Target, an HTH cro/C1-type domain-containing protein from Arcobacteraceae: MNYRDFLNYLKENNLTVRQIEKELGYSPKSIQNNWKKNDNVPEKALSNLHKFLKLKKQNLEINNLLNNNINNVQLPSHIYKIAKEKSLKSGITIEEYISSLIISKI

Starting design, an 84-residue minibinder: SEEEIRALEAFLADLQAFLAELEAEDAAMTRDPHSDPTAHGFVRLMIGKTRENIKKLKLKIQQAKEQGALVRYISALVEGRPPQ

Here is the predicted structure of the unmutated complex.
């Protein structure tokens, strides 16, 4: 990959050369001093960049999944409706009814 | 749900395949005396982060399975069926 195509690739992914230097562990301006001058991006560095972007996407997905752990148990709509009816018949809130079922499980 | 658990398990398989790819690259760079130390160090960093992600996802899958079992238990009781 030539340096021009590399810059276009970074632009498409909202990345800067400095961000790639930091993330891949290169010294400041090292990409400009070597890859730009040679008009060539090393194949191994491109491979690592692709793997880094995949890892970044995977990590974002994991973090989103973990943030959703705060939500309470959700019942199917038909179960919620029946539980609501039974809670009203018993003179308690649906939350009190569901809690009583969970506690009975020990 | 079952569908959600299958999707999470497919994602786990993808992470495990990615880790295997990284570990193969690490082994190849270890054998190569001309390998770039910066590139090799970055592969090892990615291995560490991927192992962390796998650990987190395994915990999420376990939690999803436990929540599914609880939902099935509550649903059976609400419907007047024997719980599992």
């Amino acid at each position: 990959m030539n340096y021009r195509d590399f810059l276009n690739y970074l632009k498409e992914n909202n990345l800067t050369v400095r961000q790639i230097e930091k993330e891949l562990g290169y010294s400041p301006k090292s990409i400009q001093n070597n890859w730009k001058k040679n008009d060539n991006v090393p194949e191994k560095a491109l491979s690592n960049l692709h793997k880094f972007l995949k890892l970044k996407k995977q990590n974002l997905e994991i973090n989103n999944l973990l943030n959703n752990n705060i939500n309470n148990v959700q019942l199917p709509s038909h179960i919620y409706k029946i539980a609501k009816e039974k809670s009203l018949k018993s003179g308690i809130t649906i939350e009190e009814y569901i809690s009583s079922l969970i506690i009975s499980k020990i | 749900s079952e569908e959600e658990i299958r999707a999470l398990e497919a994602f786990l398989a993808d992470l495990q395949a990615f880790l295997a790819e990284l570990e193969a690259e690490d082994a190849a760079m270890t054998r190569d005396p001309h390998s770039d130390p910066t590139a090799h160090g970055f592969v090892r960093l990615m291995i560490g982060k991927t192992r962390e992600n796998i650990k987190k996802l395994k915990l999420k899958i376990q939690q999803a399975k436990e929540q599914g079992a609880l939902v099935r238990y509550i649903s059976a009781l609400v419907e007047g069926r024997p719980p599992q």

The site was long and mostly helical. The binder's first two helices lay along target K44 to L66, with the second also reaching target E23 to Y26. The third covered a largely hydrophobic patch around target L75, I79, I98 and I102. All structures and binding effects described here were model predictions, and none was an experimental finding.

Each candidate carried substitutions in the incumbent, the best binder so far, which at first was the starting design.

The first candidate combined F11K, F18Y and F42L. Binder F11 had packed against target Q58, E61, I62 and L65, F18 against target K51, K54 and L55, and F42 against target E23, L24, N48 and F52. The predicted verdict was an impaired binder. K11 formed a salt bridge with target E61, but Y18 kept only target K54, and L42 lost target E23 and F52. The new charge pair apparently could not repay the lost aromatic packing.

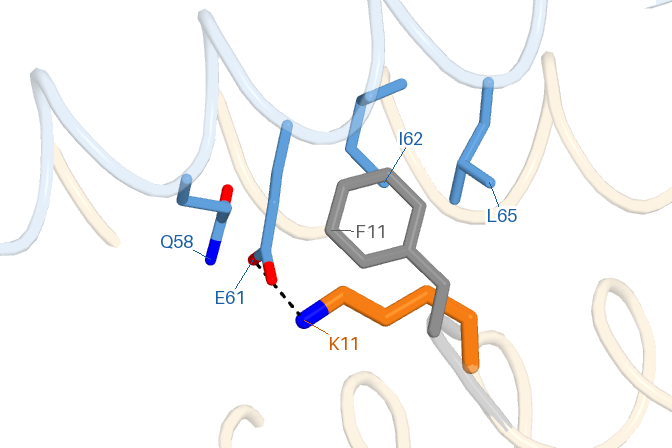
F11K beside target Q58, E61, I62 and L65, with the old side chain gray, the new one orange and target residues blue. Here and below, any dashes link polar atoms that lie close in one sampled model; the description keeps to bonds found in a majority of the models.

Next came F11I, A39D and K49Q. Besides the F11 contacts, these involved A39, whose backbone hydrogen-bonded to target N48, and K49, which lay against target L55. Against the target, this form was predicted to perform far worse than the incumbent. I11 touched only target E61, D39 met target K44 and bonded to N48, and Q49 kept target L55. Lost hydrophobic cover at position 11 may have contributed.

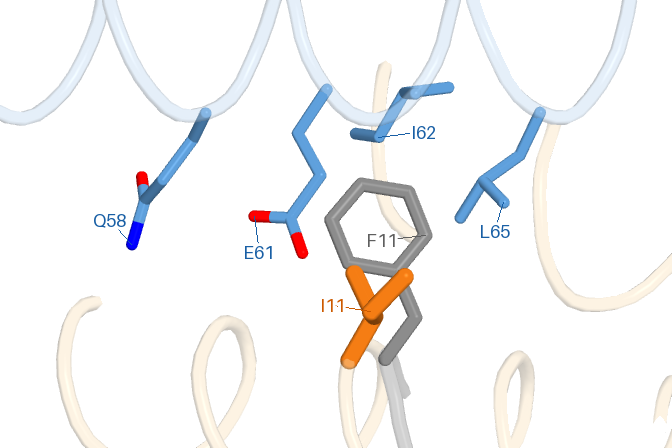
F11I with target Q58, E61, I62 and L65.

M46Y and L77F replaced a helix 2 methionine touching target K51, F52 and L55, and a helix 3 leucine touching target L101. Computed affinity stood below the incumbent's. F77 kept its partner, but Y46 lost target F52, and nearby binder F42 lost target E23 and N48. A rigid ring may have been too bulky at position 46.

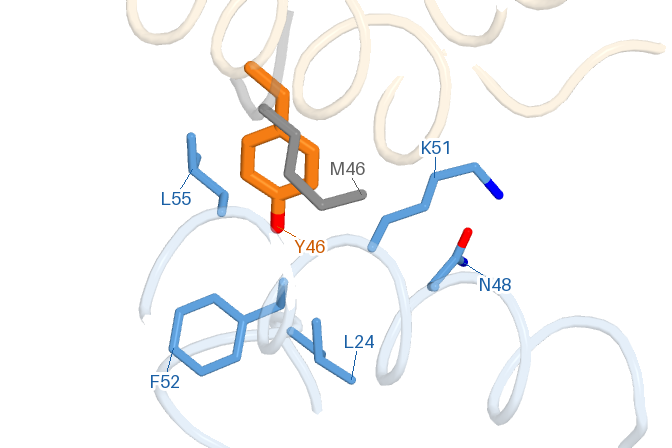
M46Y with target L24, N48, K51, F52 and L55.

F42H and S75E changed the ring lying among target E23, L24, N48 and F52, and a serine beside target I79. This binder was expected to bind less avidly than the incumbent. H42 retained only target L24, whereas E75 kept target I79 and added P76. The likelier cost was putting a polar ring in a partly hydrophobic recess.

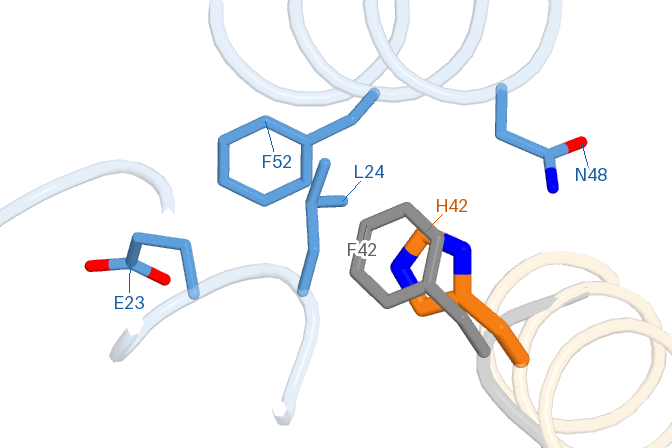
F42H with target E23, L24, N48 and F52.

L57M, Y73D and I74W came together. L57 had rested on target I62, Y73 on target K105, and I74 on target L75, I98 and I102. The modelled verdict was weaker binding. M57 added target L65, W74 traded target I98 for V73, and D73 had no lasting contact. Aspartate was perhaps too short and polar to replace tyrosine, though its effect was not isolated.

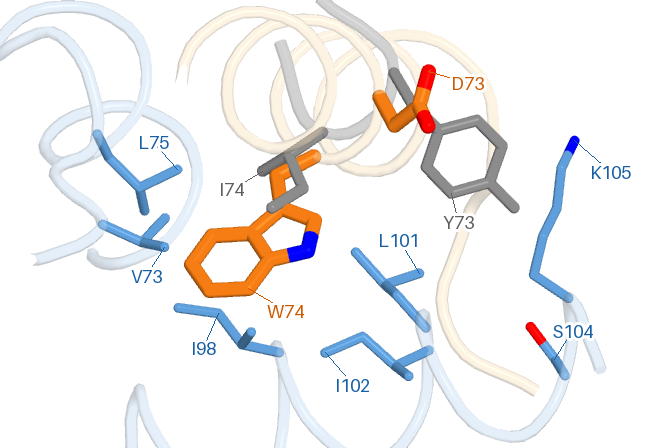
I74W and Y73D with target V73, L75, I98, I102 and K105.

Another candidate carried K56L, Q63F and S75E. In helix 2, K56 had touched target I62 and L66, and Q63 had no stable partner, while S75 lay against target I79. This form outperformed the incumbent in the prediction and replaced it. L56 nestled among target I62, I103 and I106, F63 grazed target L66 and N69, and E75 stayed on target I79. Binder N53 also gained a hydrogen bond to target N59. Leucine plausibly helped by bridging hydrophobic residues from separate stretches of the target without burying a charge.

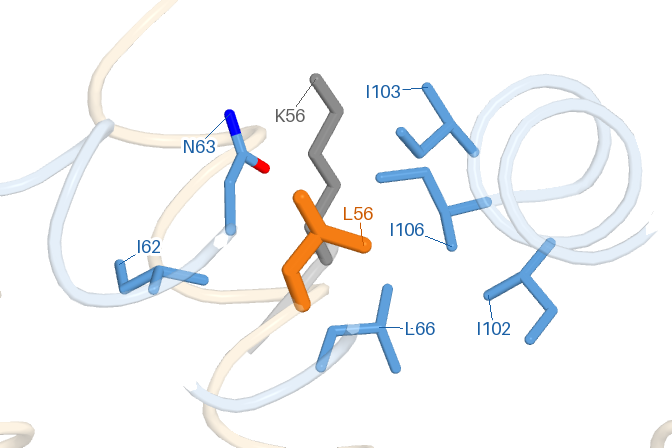
K56L with target I62, L66, I103 and I106, the old binder laid onto the new pose.

F11R and I74Y were then made in that design, where F11 touched target Q58, E61 and I62, and I74 touched target L75 and I98. Predicted affinity fell far below the incumbent's. No reliable binding arrangement emerged, so there were no trustworthy contacts to explain the loss.

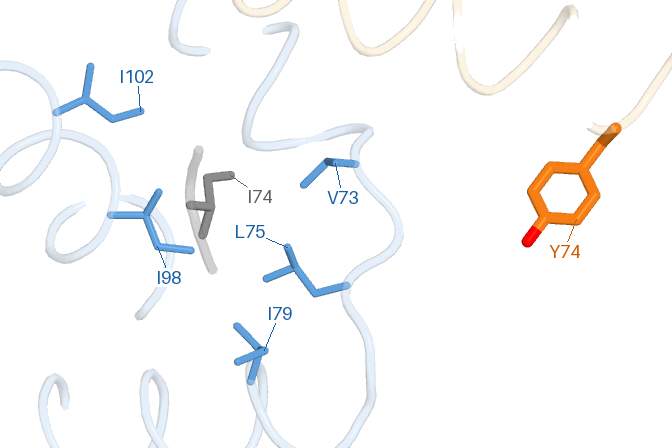
I74Y with target L75, I98 and I102, the variant laid onto the earlier design's pose.

L15Q and K49V altered a helix 1 leucine against target Q58 and a helix 2 lysine against target L55. The resulting binder was expected to bind more avidly, and it became the incumbent. Q15 hydrogen-bonded to target Q58, and V49 contacted target L55 and N59. Farther away, binder T38 bonded to target Y26 and reached W35. Either substitution could have helped, since one paired polar amides and the other set a nonpolar group against a leucine.

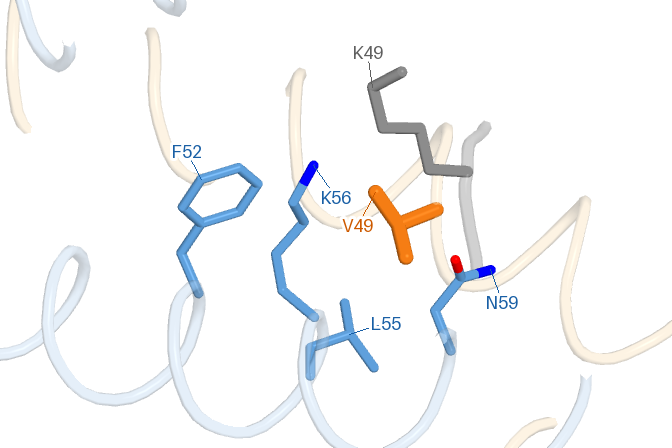
K49V with target F52, L55, K56 and N59.

V43N, L57I and L70N followed. V43 had only brushed target N48, L57 had touched target I62, and L70 had lain against target N69 and V73. The computed verdict was a severely impaired binder. N43 and I57 kept the same partners, but N70 swapped its packing for a hydrogen bond to target K105, and binder K55 and L56 both lost target I106. A polar residue at position 70 may have unsettled this hydrophobic region.

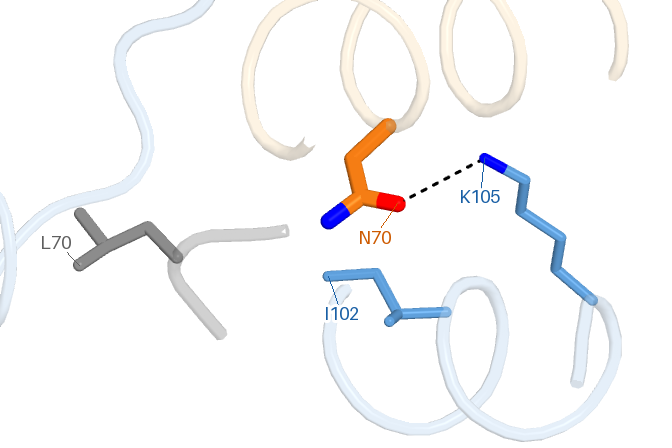
L70N with target I102 and K105, the old binder laid onto the new pose.

F18E and Q67P replaced a ring resting on target L55 and a loop residue with no persistent target contact. Modelled against the target, this form performed about on a par with the incumbent, which stayed. E18 only skimmed target K51, and P67 remained free of the target. The ring at position 18 seemed dispensable in this background, unless the proline offset its loss.

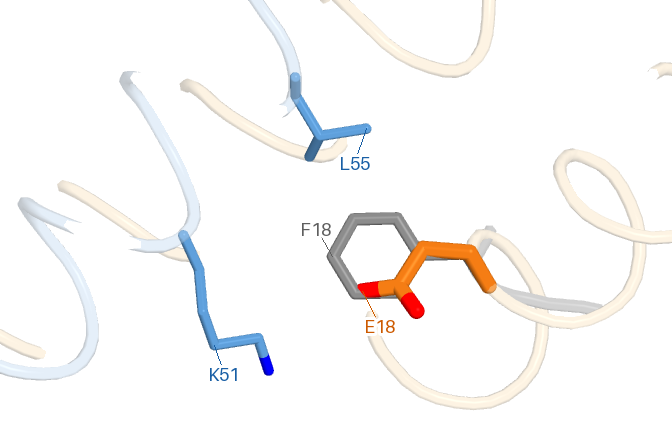
F18E with target K51 and L55.

L45W was paired with the reversion E75S. L45 had fitted against target E23, L24 and F52, and E75 against target I79. Predicted affinity stood far below the incumbent's. S75 kept its partner, but W45 retained only target F52, the binder shifted, and its T38 lost target Y26 and W35. Tryptophan was probably too large for the space that leucine had filled.

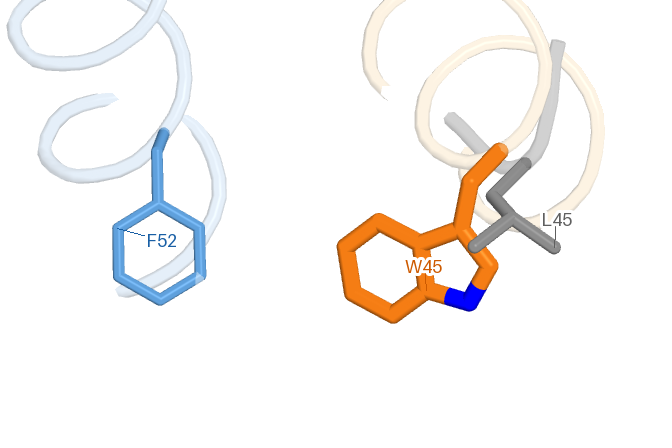
L45W with target F52, the old binder laid onto the new pose.

The next candidate carried M29Y, T38F and A39F. M29 had touched target K44, and T38 had bonded to target Y26 while touching W35 and A45. A39 had sat against target K44 and A45, its backbone bonded to target N48. This binder was expected to bind less avidly than the incumbent. Y29 bonded to target K44, and F38 spread over target L24, Y26, I31 and W35. However, F39 lacked the bond to target N48, and binder E25 lost its salt bridge to target K44. Those polar losses may have outweighed the added packing.

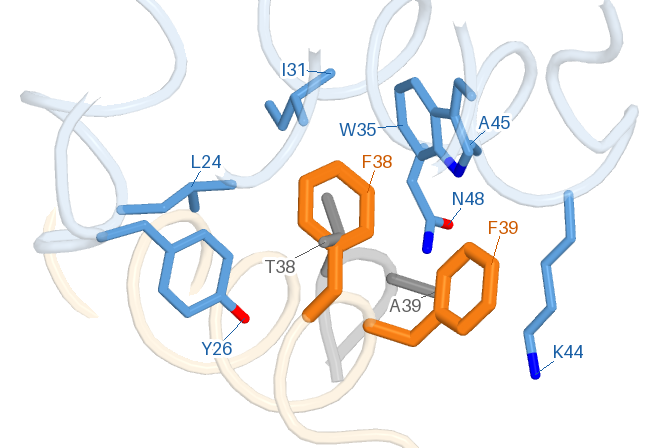
T38F and A39F with target L24, Y26, I31, W35, K44, A45 and N48.

T38V, V49K and L77I changed the threonine bonded to target Y26, the valine on target L55 and N59, and the leucine on target L101, I102 and K105. The predicted verdict was an impaired binder. V38 packed against target Y26, I31, W35 and A45 without the hydrogen bond, K49 kept both partners, and I77 reached only target L101. The missing hydroxyl, restored charge and thinner helix 3 packing were all plausible costs.

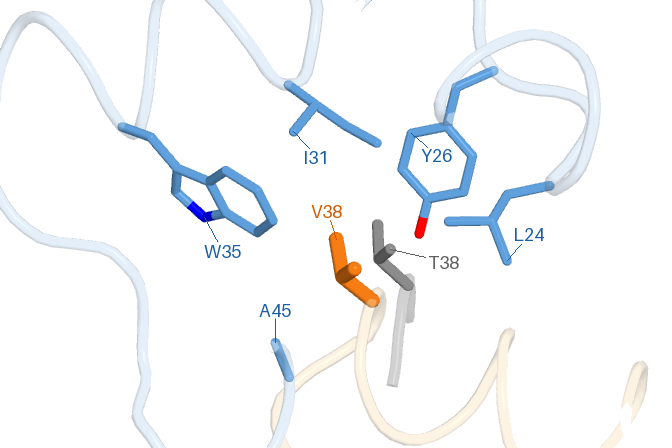
T38V with target Y26, I31, W35 and A45, the old binder laid onto the new pose.

Y73D and E79L both lay in helix 3, where Y73 had touched target I102 and E79 had touched target I79. This form was computed to perform worse against the target than the incumbent. L79 kept the same neighbor, while D73 again found no steady partner, and binder K55 and L56 lost target I106. Removing the tyrosine's packing was a likely factor.

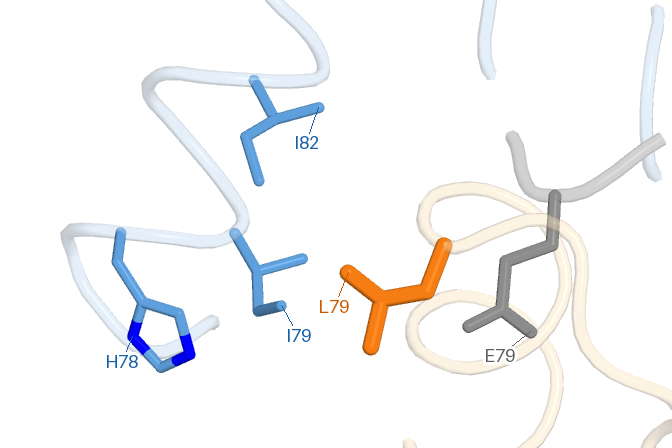
E79L with target H78, I79 and I82.

M46G, K60L and Q67P were tried together. M46 had contacted target N48, K51, F52 and L55, K60 had touched target L65 and hydrogen-bonded to target N69, and Q67 had no regular partner. Modelled affinity rose above the incumbent's, and all three were carried forward. L60 lay against target L65 and L66, G46 scarcely reached target F52 and L55, and P67 stayed off the interface. Binder E25 gained a salt bridge to target K51 and a hydrogen bond to target N48. Leucine probably suited its leucine neighbors, glycine may have let the helices settle closer, and proline may have stiffened the loop, but their shares could not be separated.

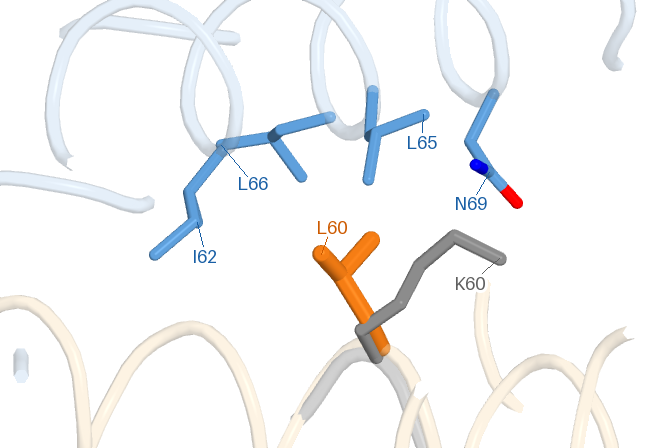
K60L with target I62, L65, L66 and N69.

E25Q, T50I and L56W came next. E25 had formed salt bridges with target K44 and K51 and bonded to N48, T50 had grazed target L55, and L56 had sat among target I62, I103 and I106. This binder was expected to bind less avidly than the new incumbent. I50 packed against target L55 and W56 added target N63 and L66, but Q25 hardly met target N48 and K51. Extra hydrophobic contact apparently did not make up for neutralizing the glutamate.

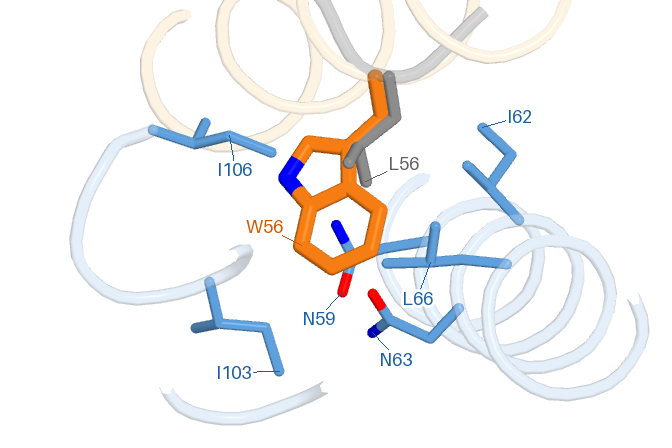
L56W with target N59, I62, N63, L66, I103 and I106.

Another candidate joined V49K, E52F and V71L. V49 had contacted target F52, L55, K56 and N59, E52 had hydrogen-bonded to target N59, and V71 had touched target V73 and P76. The computed verdict was weaker binding. The new phenylalanine reached target I103 and I106 but could not make the bond, K49 kept only target L55, and L71 only target V73. Poorer packing and the lost bond could each have contributed.

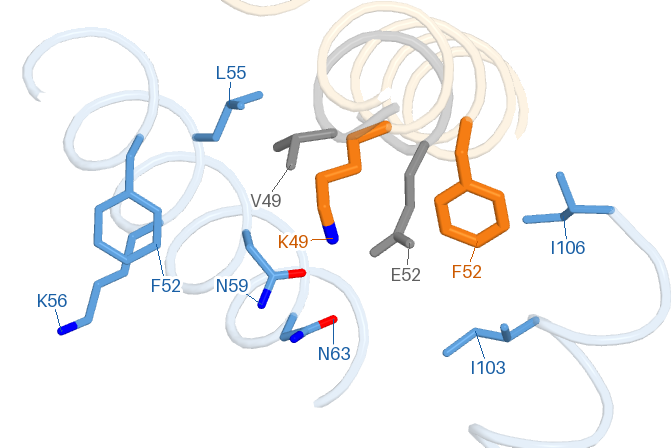
V49K and E52F with target F52, L55, K56, N59, I103 and I106.

E25F, L60I and E75N replaced the glutamate paired with target K44 and K51, the leucine on target L65 and L66, and the glutamate on target I79. Against the target, this form was predicted to perform far worse than the incumbent. I60 and N75 kept their partners, with N75 adding target P76, while F25 merely leaned on target K51. The lost salt bridges were again the likeliest cause.

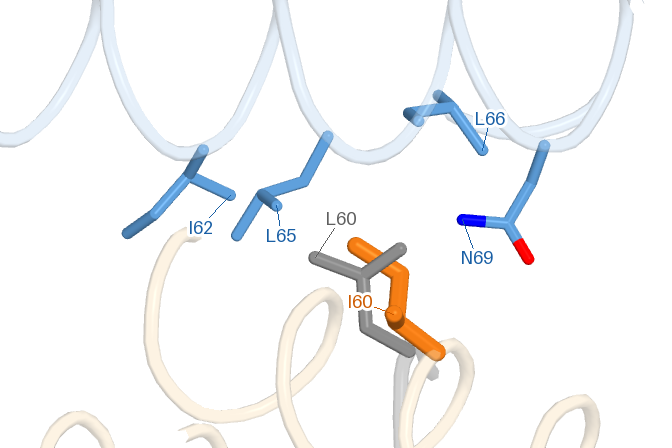
L60I with target I62, L65, L66 and N69.

F42V, V49Y and V78Y spanned helices 2 and 3. F42 had sat among target I20, L24, A45, N48 and L49, and V49 among target F52, L55, K56 and N59. V78 had touched target I79 and I82, its backbone bonded to target K86. Predicted affinity stood far below the incumbent's. V42 now met target N48, K51 and F52, Y49 lost target F52 and L55, and Y78 gained target L101 but lost the backbone bond. Valine probably underfilled its pocket, while the tyrosines may have been too large for theirs.

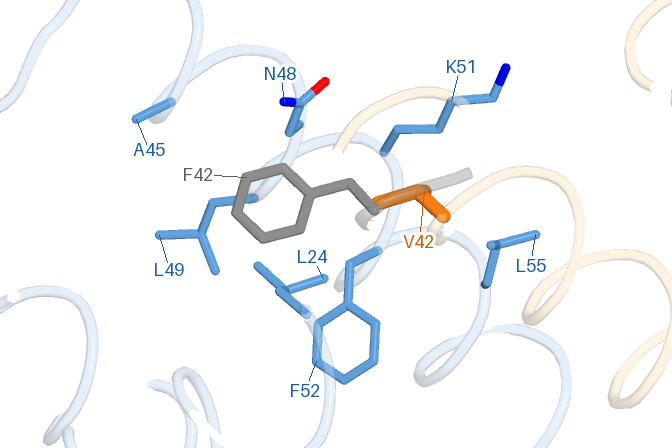
F42V with target L24, A45, N48, L49, K51 and F52.

The best design overall carried L15Q, M46G, K49V, K56L, K60L, Q63F, Q67P and S75E. It was predicted to bind far better than the start, with a confidently modelled interface.

Final design: SEEEIRALEAFLADQQAFLAELEAEDAAMTRDPHSDPTAHGFVRLGIGVTRENIKLLKLLIQFAKEPGALVRYIEALVEGRPPQ

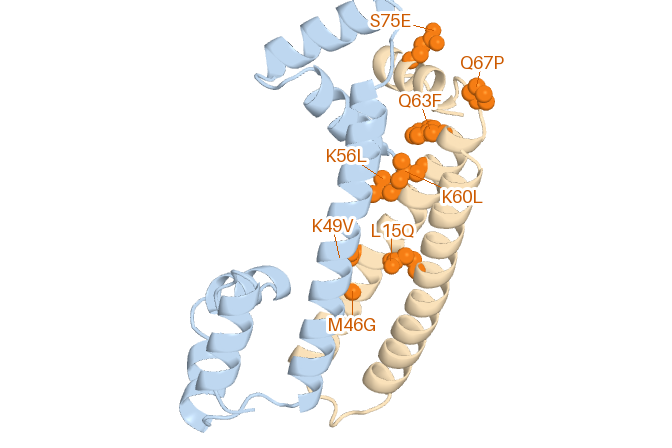
The whole final complex, with the target pale blue, the binder pale orange and side chains that differ from the start as orange spheres.

Overall, the predictions favored a binder whose second helix presented modestly sized aliphatic side chains: V49 at target F52 and L55, L56 between target I62, I103 and I106, and L60 at target L65 and L66. They also favored keeping phenylalanine at binder positions 11 and 42, leucine at 45, and the helix 3 face of L70, Y73, I74, L77 and V78. Polar groups were preferred where they had specific partners: an acidic E25 for target K44 and K51, the T38 hydroxyl for target Y26, Q15 for target Q58, and E52 and N53 for target N59. Binder position 46 tolerated glycine, and position 18 appeared permissive.

The predictions disfavored candidates with large rings at binder positions 39, 45, 46, 49 or 78, smaller residues at 42, a neutral residue at 25, or polar or charged replacements at 11, 70 and 73. Because substitutions always came in groups, these preferences remained inferences, best supported where several candidates agreed, as at positions 11, 25, 42 and 73.